# Mutating a minibinder against an isochorismatase-like protein

The target is an isochorismatase-like domain-containing protein from Embryophyta.

Target sequence: MSMADKWNQTALLVIDMQNDFILEDGLMKVNGGKAIVPNVIKAVDIARQRGILVVWVVREHDPQGRDAELFRRHLYSPGNVGPTSKGSVGAELVDGLVIKEGDYKLVKTRFSAFFATHLHSFLRTEGIKSLVISGVQTPNCVRQTVFDAVALDYQPVTVIVDATAAATPDIHDGSRKEENRKGKEEENLESESTLRHT

Starting binder: MNLDDYSDYLRYALEIIRLFAPPGDGEVEVYRDGDLLFVRASGGVEVVFLIDDDDDDDDDDDDEEESVSLSWEELEELADRRR

A model of the two together, with the target as the first chain:
Amino acid sequence: MSMADKWNQTALLVIDMQNDFILEDGLMKVNGGKAIVPNVIKAVDIARQRGILVVWVVREHDPQGRDAELFRRHLYSPGNVGPTSKGSVGAELVDGLVIKEGDYKLVKTRFSAFFATHLHSFLRTEGIKSLVISGVQTPNCVRQTVFDAVALDYQPVTVIVDATAAATPDIHDGSRKEENRKGKEEENLESESTLRHT
Amino acid sequence: MNLDDYSDYLRYALEIIRLFAPPGDGEVEVYRDGDLLFVRASGGVEVVFLIDDDDDDDDDDDDEEESVSLSWEELEELADRRR
Repeated sequence: MSMADKWNQTALLVIDMQNDFILEDGLMKVNGGKAIVPNVIKAVDIARQRGILVVWVVREHDPQGRDAELFRRHLYSPGNVGPTSKGSVGAELVDGLVIKEGDYKLVKTRFSAFFATHLHSFLRTEGIKSLVISGVQTPNCVRQTVFDAVALDYQPVTVIVDATAAATPDIHDGSRKEENRKGKEEENLESESTLRHT
Repeated sequence: MNLDDYSDYLRYALEIIRLFAPPGDGEVEVYRDGDLLFVRASGGVEVVFLIDDDDDDDDDDDDEEESVSLSWEELEELADRRR
């Protein structure tokens, strides 16, 4: 099968790229979320150029928290706007990520985009057989969505590493940074002990 | 394709694949398609990197090689080169 034929059966899922997860003042800010935004924009542009269906996966909750996980429900109380409440600015996609004609928006209330949603039936109806995954957060919504996608026999399931917010091991020479930090700590300890004799 | 140019990406790929799938017992395929660098392994999950498009230094590389295959051991060796 040619690459062009493969892309016609592929969808890009853009997961949870919403103000409350991405912005510095977001109610559920994800570490590294803001940093990936340029790459998510690039991924969407590439997907559109290749004829890949773009699916915007967003978390939206009833403002009273009636559909939130039990462990999150305390975040939704009268008089406050809880995280990604339907209709709130926090639930909106970050600037630069724009839903266009032909895209699909999927609302979820759990980690996996597949859990208790119509995503699988929609993708099957569109003839989608493979998925590309981007967005936040790698150990949560991204991971649970990938596991469900594999279990549902999507193949391949491809993760855009630099368009997900993931804990990446430090591959730089950490001994250089570690030595600088140790030097500061030893200097501080000597200064403190010298000053404490009274 | 020169895999030495992608050693940092291969290290990241190994770390990410391990988060989603156990190591496969087959080959790992590395291939490029335009601005995309794919690392495919067994287990149903692959990863892709968004390679920077052309800076002024980047020659147009019409590399017609679709893929280069590695064993898992070869991938780990390339991932460890900087250490």

Nothing here is measured: every structure and every effect on binding is a computed prediction.

## Design 1: F38L

Binder F38, on strand 2, rests against target W7 and T158. Does F38L leave predicted binding intact?

Prediction: No, it impairs binding. L38 has no lasting target contact, probably because leucine lacks the ring's reach. The starting binder remains the working design.

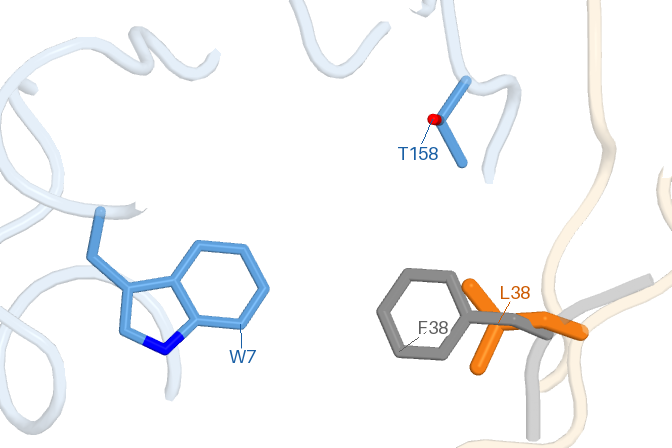
F38L beside target W7 and T158, with the old side chain gray, the new one orange and target residues blue. Dashes in these pictures mark polar contacts in a single prediction; the text counts only contacts that most of the models share.

## Design 2: L50F

On binder strand 3, L50 touches target N39, K42, I160 and D162, and its backbone hydrogen-bonds to D162. Does L50F make a better, worse or equivalent binder?

Prediction: A better binder. F50 keeps those contacts and adds target A43 as the binder repositions. The gain may reflect the new fit more than a need for a ring. L50F joins the working design.

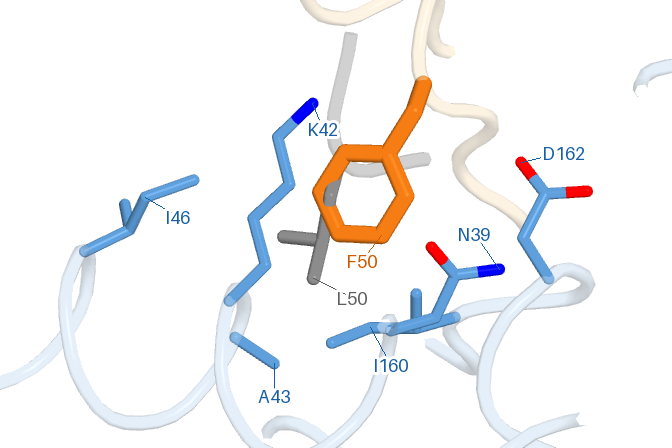
L50F among target N39, K42, A43, I160 and D162.

## Design 3: L19S

Binder L19, in helix 1, hydrogen-bonds through its backbone to target R143. How would modelled binding shift with L19S?

Prediction: It would likely weaken. The backbone bond survives, so the contacts do not explain the loss. Serine may support the helix less well. L19 stays.

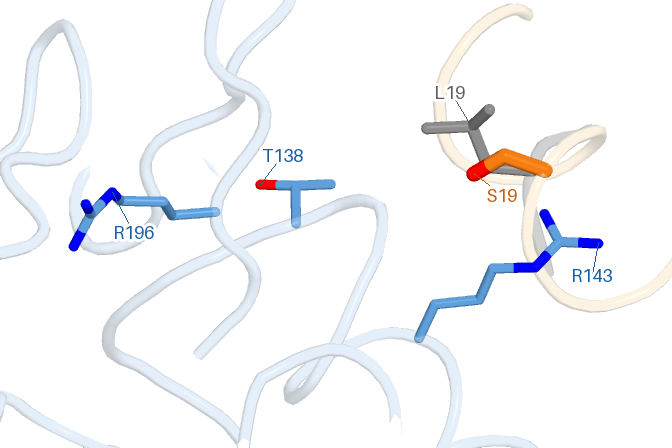
L19S near target T138, R143 and R196.

## Design 4: E46W

Binder E46, on strand 3, touches and hydrogen-bonds to target T158, while its backbone pairs with V157 and V159. What would you anticipate from E46W?

Prediction: A large decline in binding. W46 keeps the backbone pairing and touches target M1, P156 and T158, but the hydrogen bond to T158 disappears and the binder moves. Trading a polar partner for a bulky ring probably disturbs the fit. E46 stays.

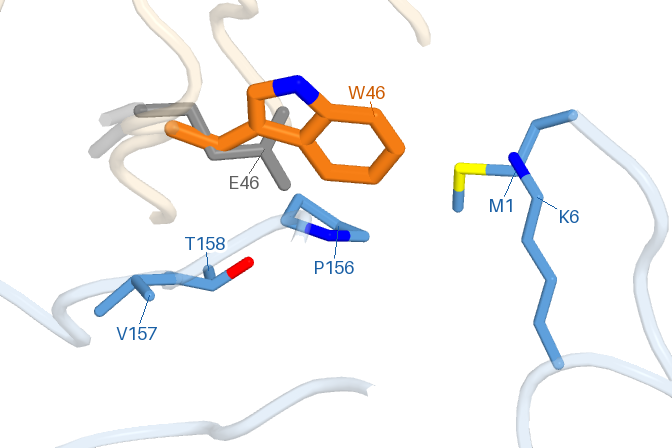
E46W with target M1, P156, V157 and T158.

## Design 5: Y12R

Binder Y12, in helix 1, touches target I171 in the starting complex but has no stable partner in the working design. Does Y12R reduce predicted binding?

Prediction: No, it increases it. R12 forms a salt bridge with target D162, and this pairing of opposite charges plausibly explains the gain. Y12R is carried forward.

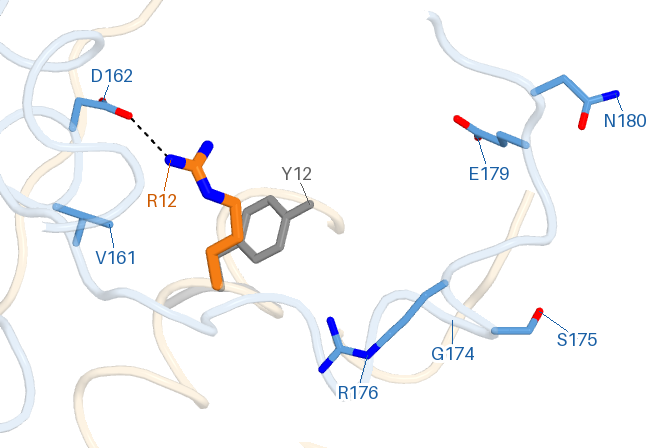
Y12R with target residues including V161, D162 and E179.

## Design 6: S69R

Binder S69, on strand 4, makes no persistent target contact. After S69R, is the binder expected to bind more or less avidly?

Prediction: Apparently neither; binding looks unchanged. R69 also finds no partner, and a new charge presumably offers little without one. S69 stays.

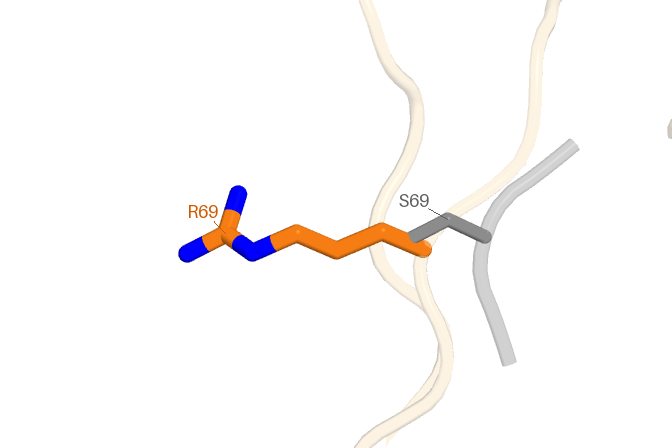
S69R, with no target residue close enough to draw.

## Design 7: F20Q

In binder helix 1, F20 nestles against target V142, R143, V146 and V159. Does F20Q leave modelled binding intact?

Prediction: No, it impairs binding. Q20 still touches R143 and V146 but loses V142 and V159. A polar amide seems a poor substitute for a ring on this valine-rich patch. F20 stays.

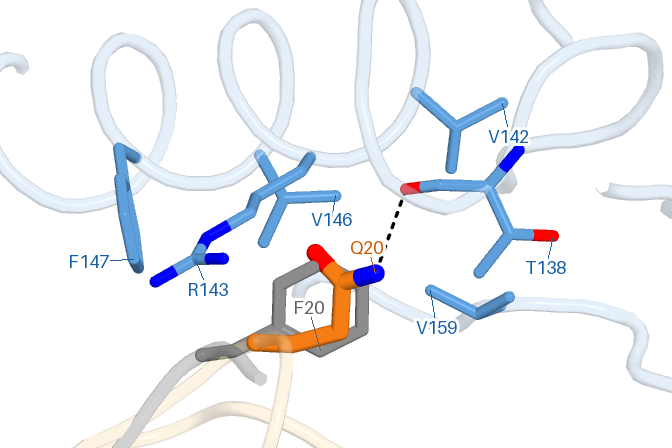
F20Q against target V142, R143, V146 and V159.

## Design 8: E15I

Binder E15, in helix 1, touches target P169 at the start but now has no consistent contact. Evaluate E15I: better binder, worse binder, or equivalent?

Prediction: Equivalent. I15 meets target I171, but this hydrophobic contact apparently adds little. The working design keeps E15.

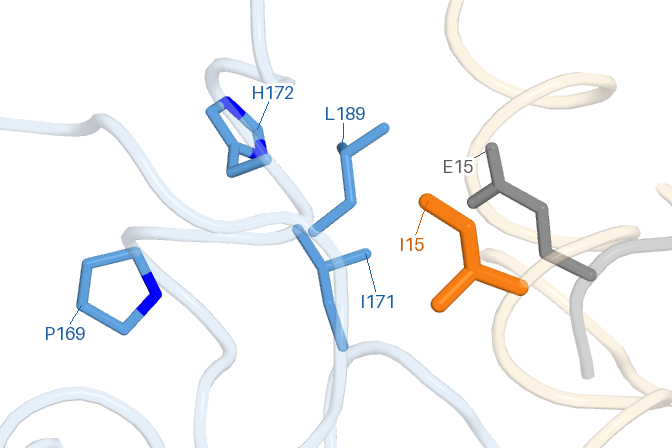
E15I near target P169, I171 and H172.

## Design 9: F49Y

Binder F49, on strand 3, lies against target V161. How would computed binding shift if the binder took on F49Y?

Prediction: It would likely weaken sharply. Y49 still touches V161, but binder F38 loses target T158, and binder F50 no longer packs against target D162. The added hydroxyl may be hard to accommodate, unsettling the surrounding interface. The mutation is dropped.

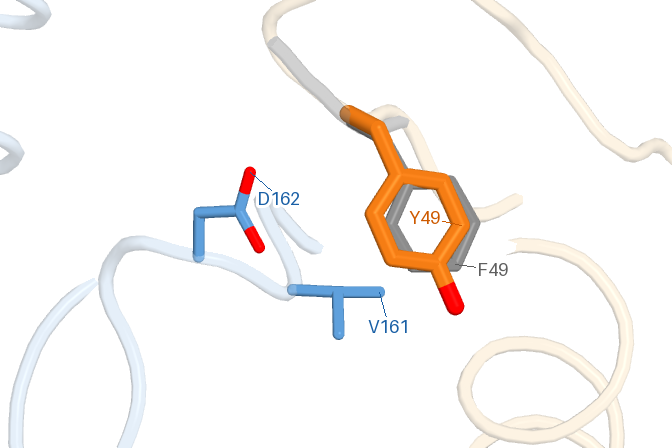
F49Y beside target V161 and D162.

## Design 10: F50Q

Binder F50, on strand 3, contacts target N39, K42, A43, I160 and D162, with a backbone hydrogen bond to D162. If you tried F50Q, what would you anticipate?

Prediction: Essentially no change in binding. Q50 exchanges those contacts for a hydrogen bond to K42. Elsewhere, binder V45 gains target V146, while binder I16 loses target V161. This partly polar site seems to accept hydrogen bonding in place of packing. F50 stays.

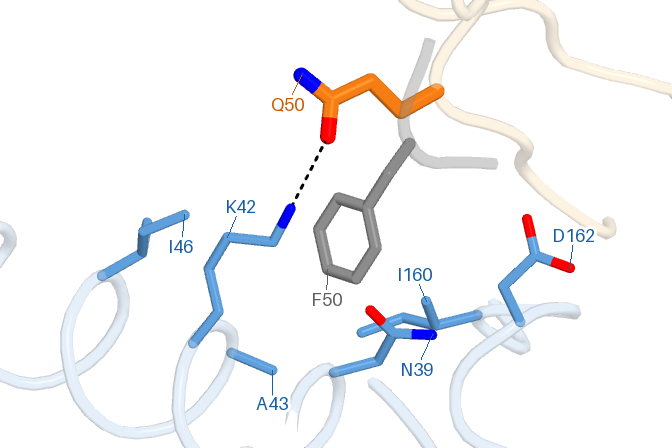
F50Q among target N39, K42, A43, I160 and D162.

## Design 11: V48I

Binder V48, on strand 3, touches target T158 and I160 and pairs its backbone with V159 and V161. Does V48I reduce predicted binding?

Prediction: Yes, it reduces it. The backbone bonds and T158 contact persist, but I48 loses I160, and binder F38 loses target T158. The extra carbon may crowd the paired strands. V48 stays.

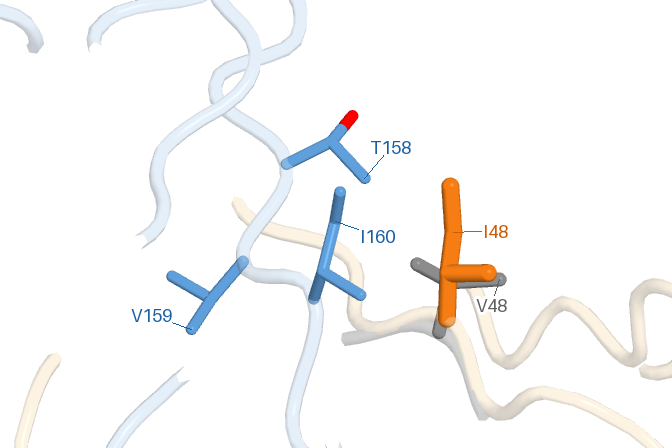
V48I alongside target T158, V159 and I160.

## Design 12: E15N

Back in binder helix 1, E15 still lacks a regular target partner. After E15N, is the binder expected to hold on more or less avidly?

Prediction: Neither, it seems. N15 is similarly unengaged, suggesting that the negative charge here matters little. E15 stays.

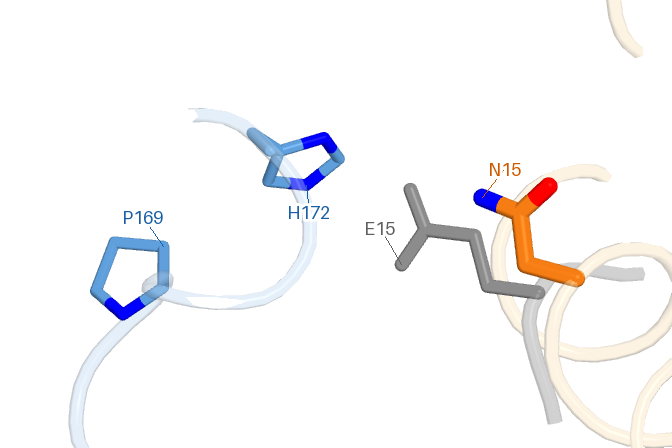
E15N near target P169 and H172.

## Design 13: F49L

The ring of binder F49, on strand 3, still rests on target V161. Does F49L leave modelled binding intact?

Prediction: Yes, and it improves it. L49 keeps V161 as the binder resettles. Binder I16 gains target T138 and binder V45 gains target V146, while binder F50 loses target A43. A smaller nonpolar side chain may let neighbouring parts seat better. F49L joins the working design.

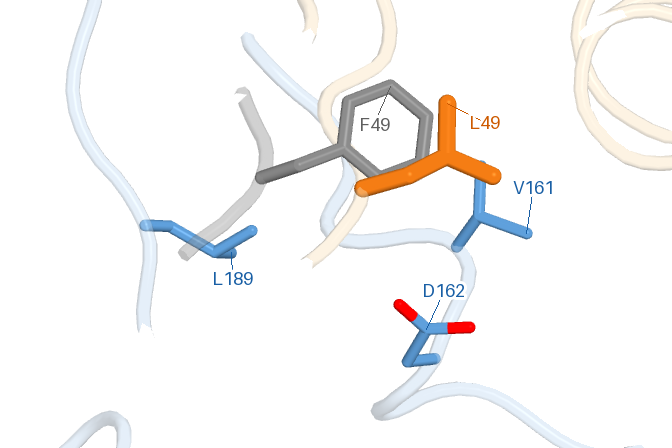
F49L with target V161, D162 and L189.

## Design 14: D35P

Binder D35 sits in a loop, without sustained target contact. Evaluate D35P: better binder, worse binder, or equivalent?

Prediction: Equivalent. The binder's placement changes, but P35 gains no contact. The loop apparently tolerates proline's rigidity without benefiting. D35 stays.

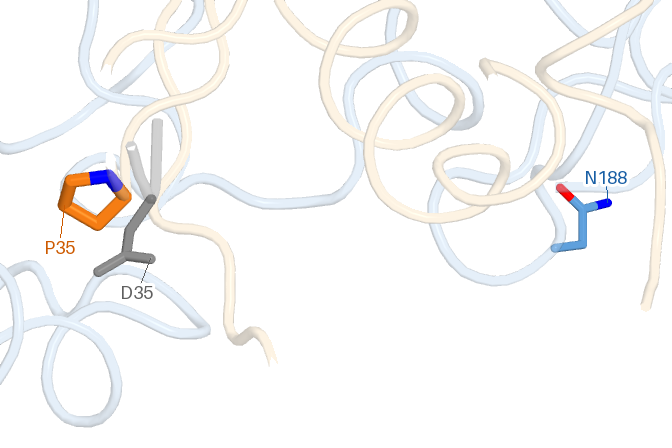
D35P near target N188.

## Design 15: V48A

On strand 3, binder V48 meets target T158 and I160 through packing, and V159 and V161 through backbone bonds. How would computed binding shift with V48A?

Prediction: It would probably not shift. The binder moves and A48 loses the packing, yet the backbone bonds remain. Together with V48I, this suggests that strand pairing matters more here than side-chain contact. V48 stays.

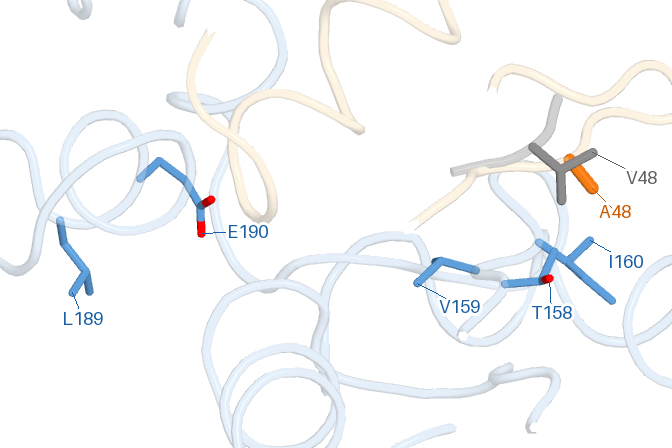
V48A alongside target T158, V159 and I160.

## The final design: Y12R/F49L/L50F

The best design overall carries Y12R/F49L/L50F. It is predicted to bind far better than the starting binder, and its interface is modelled with confidence.

Final binder: MNLDDYSDYLRRALEIIRLFAPPGDGEVEVYRDGDLLFVRASGGVEVVLFIDDDDDDDDDDDDEEESVSLSWEELEELADRRR

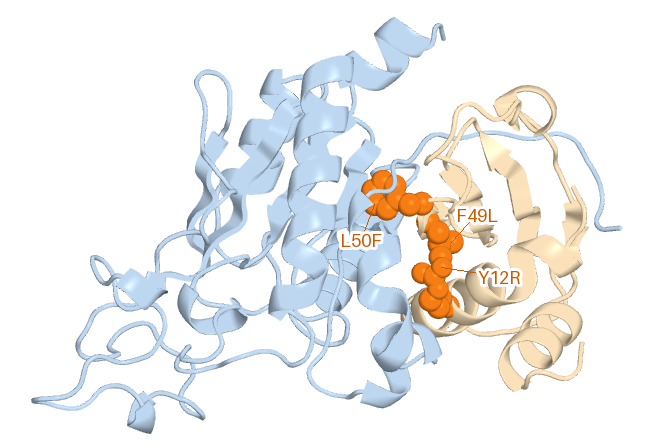
The final complex, with the target pale blue, the binder pale orange and the Y12R/F49L/L50F side chains as orange spheres.

## What this target wants from a binder

The predictions favor a binder strand that pairs with target V157, V159 and V161 through the backbones of G44, E46 and V48. Along that strand, they favor a hydrogen-bonding glutamate at 46 for target T158, a small side chain at 48, and leucine at 49 against target V161. At binder position 50, phenylalanine's packing and glutamine's hydrogen bond serve about equally.

Around the strand, the predictions favor aromatic rings at binder position 20, on the patch around target V142 and V146, and at 38, against target T158. They also favor leucine at 19 and a positively charged arginine at 12 to meet target D162.

The substitutions tried at binder positions 15, 35 and 69 make little predicted difference. The predictions argue most strongly against tryptophan at 46 and tyrosine at 49, and also against serine at 19, glutamine at 20, leucine at 38 and isoleucine at 48.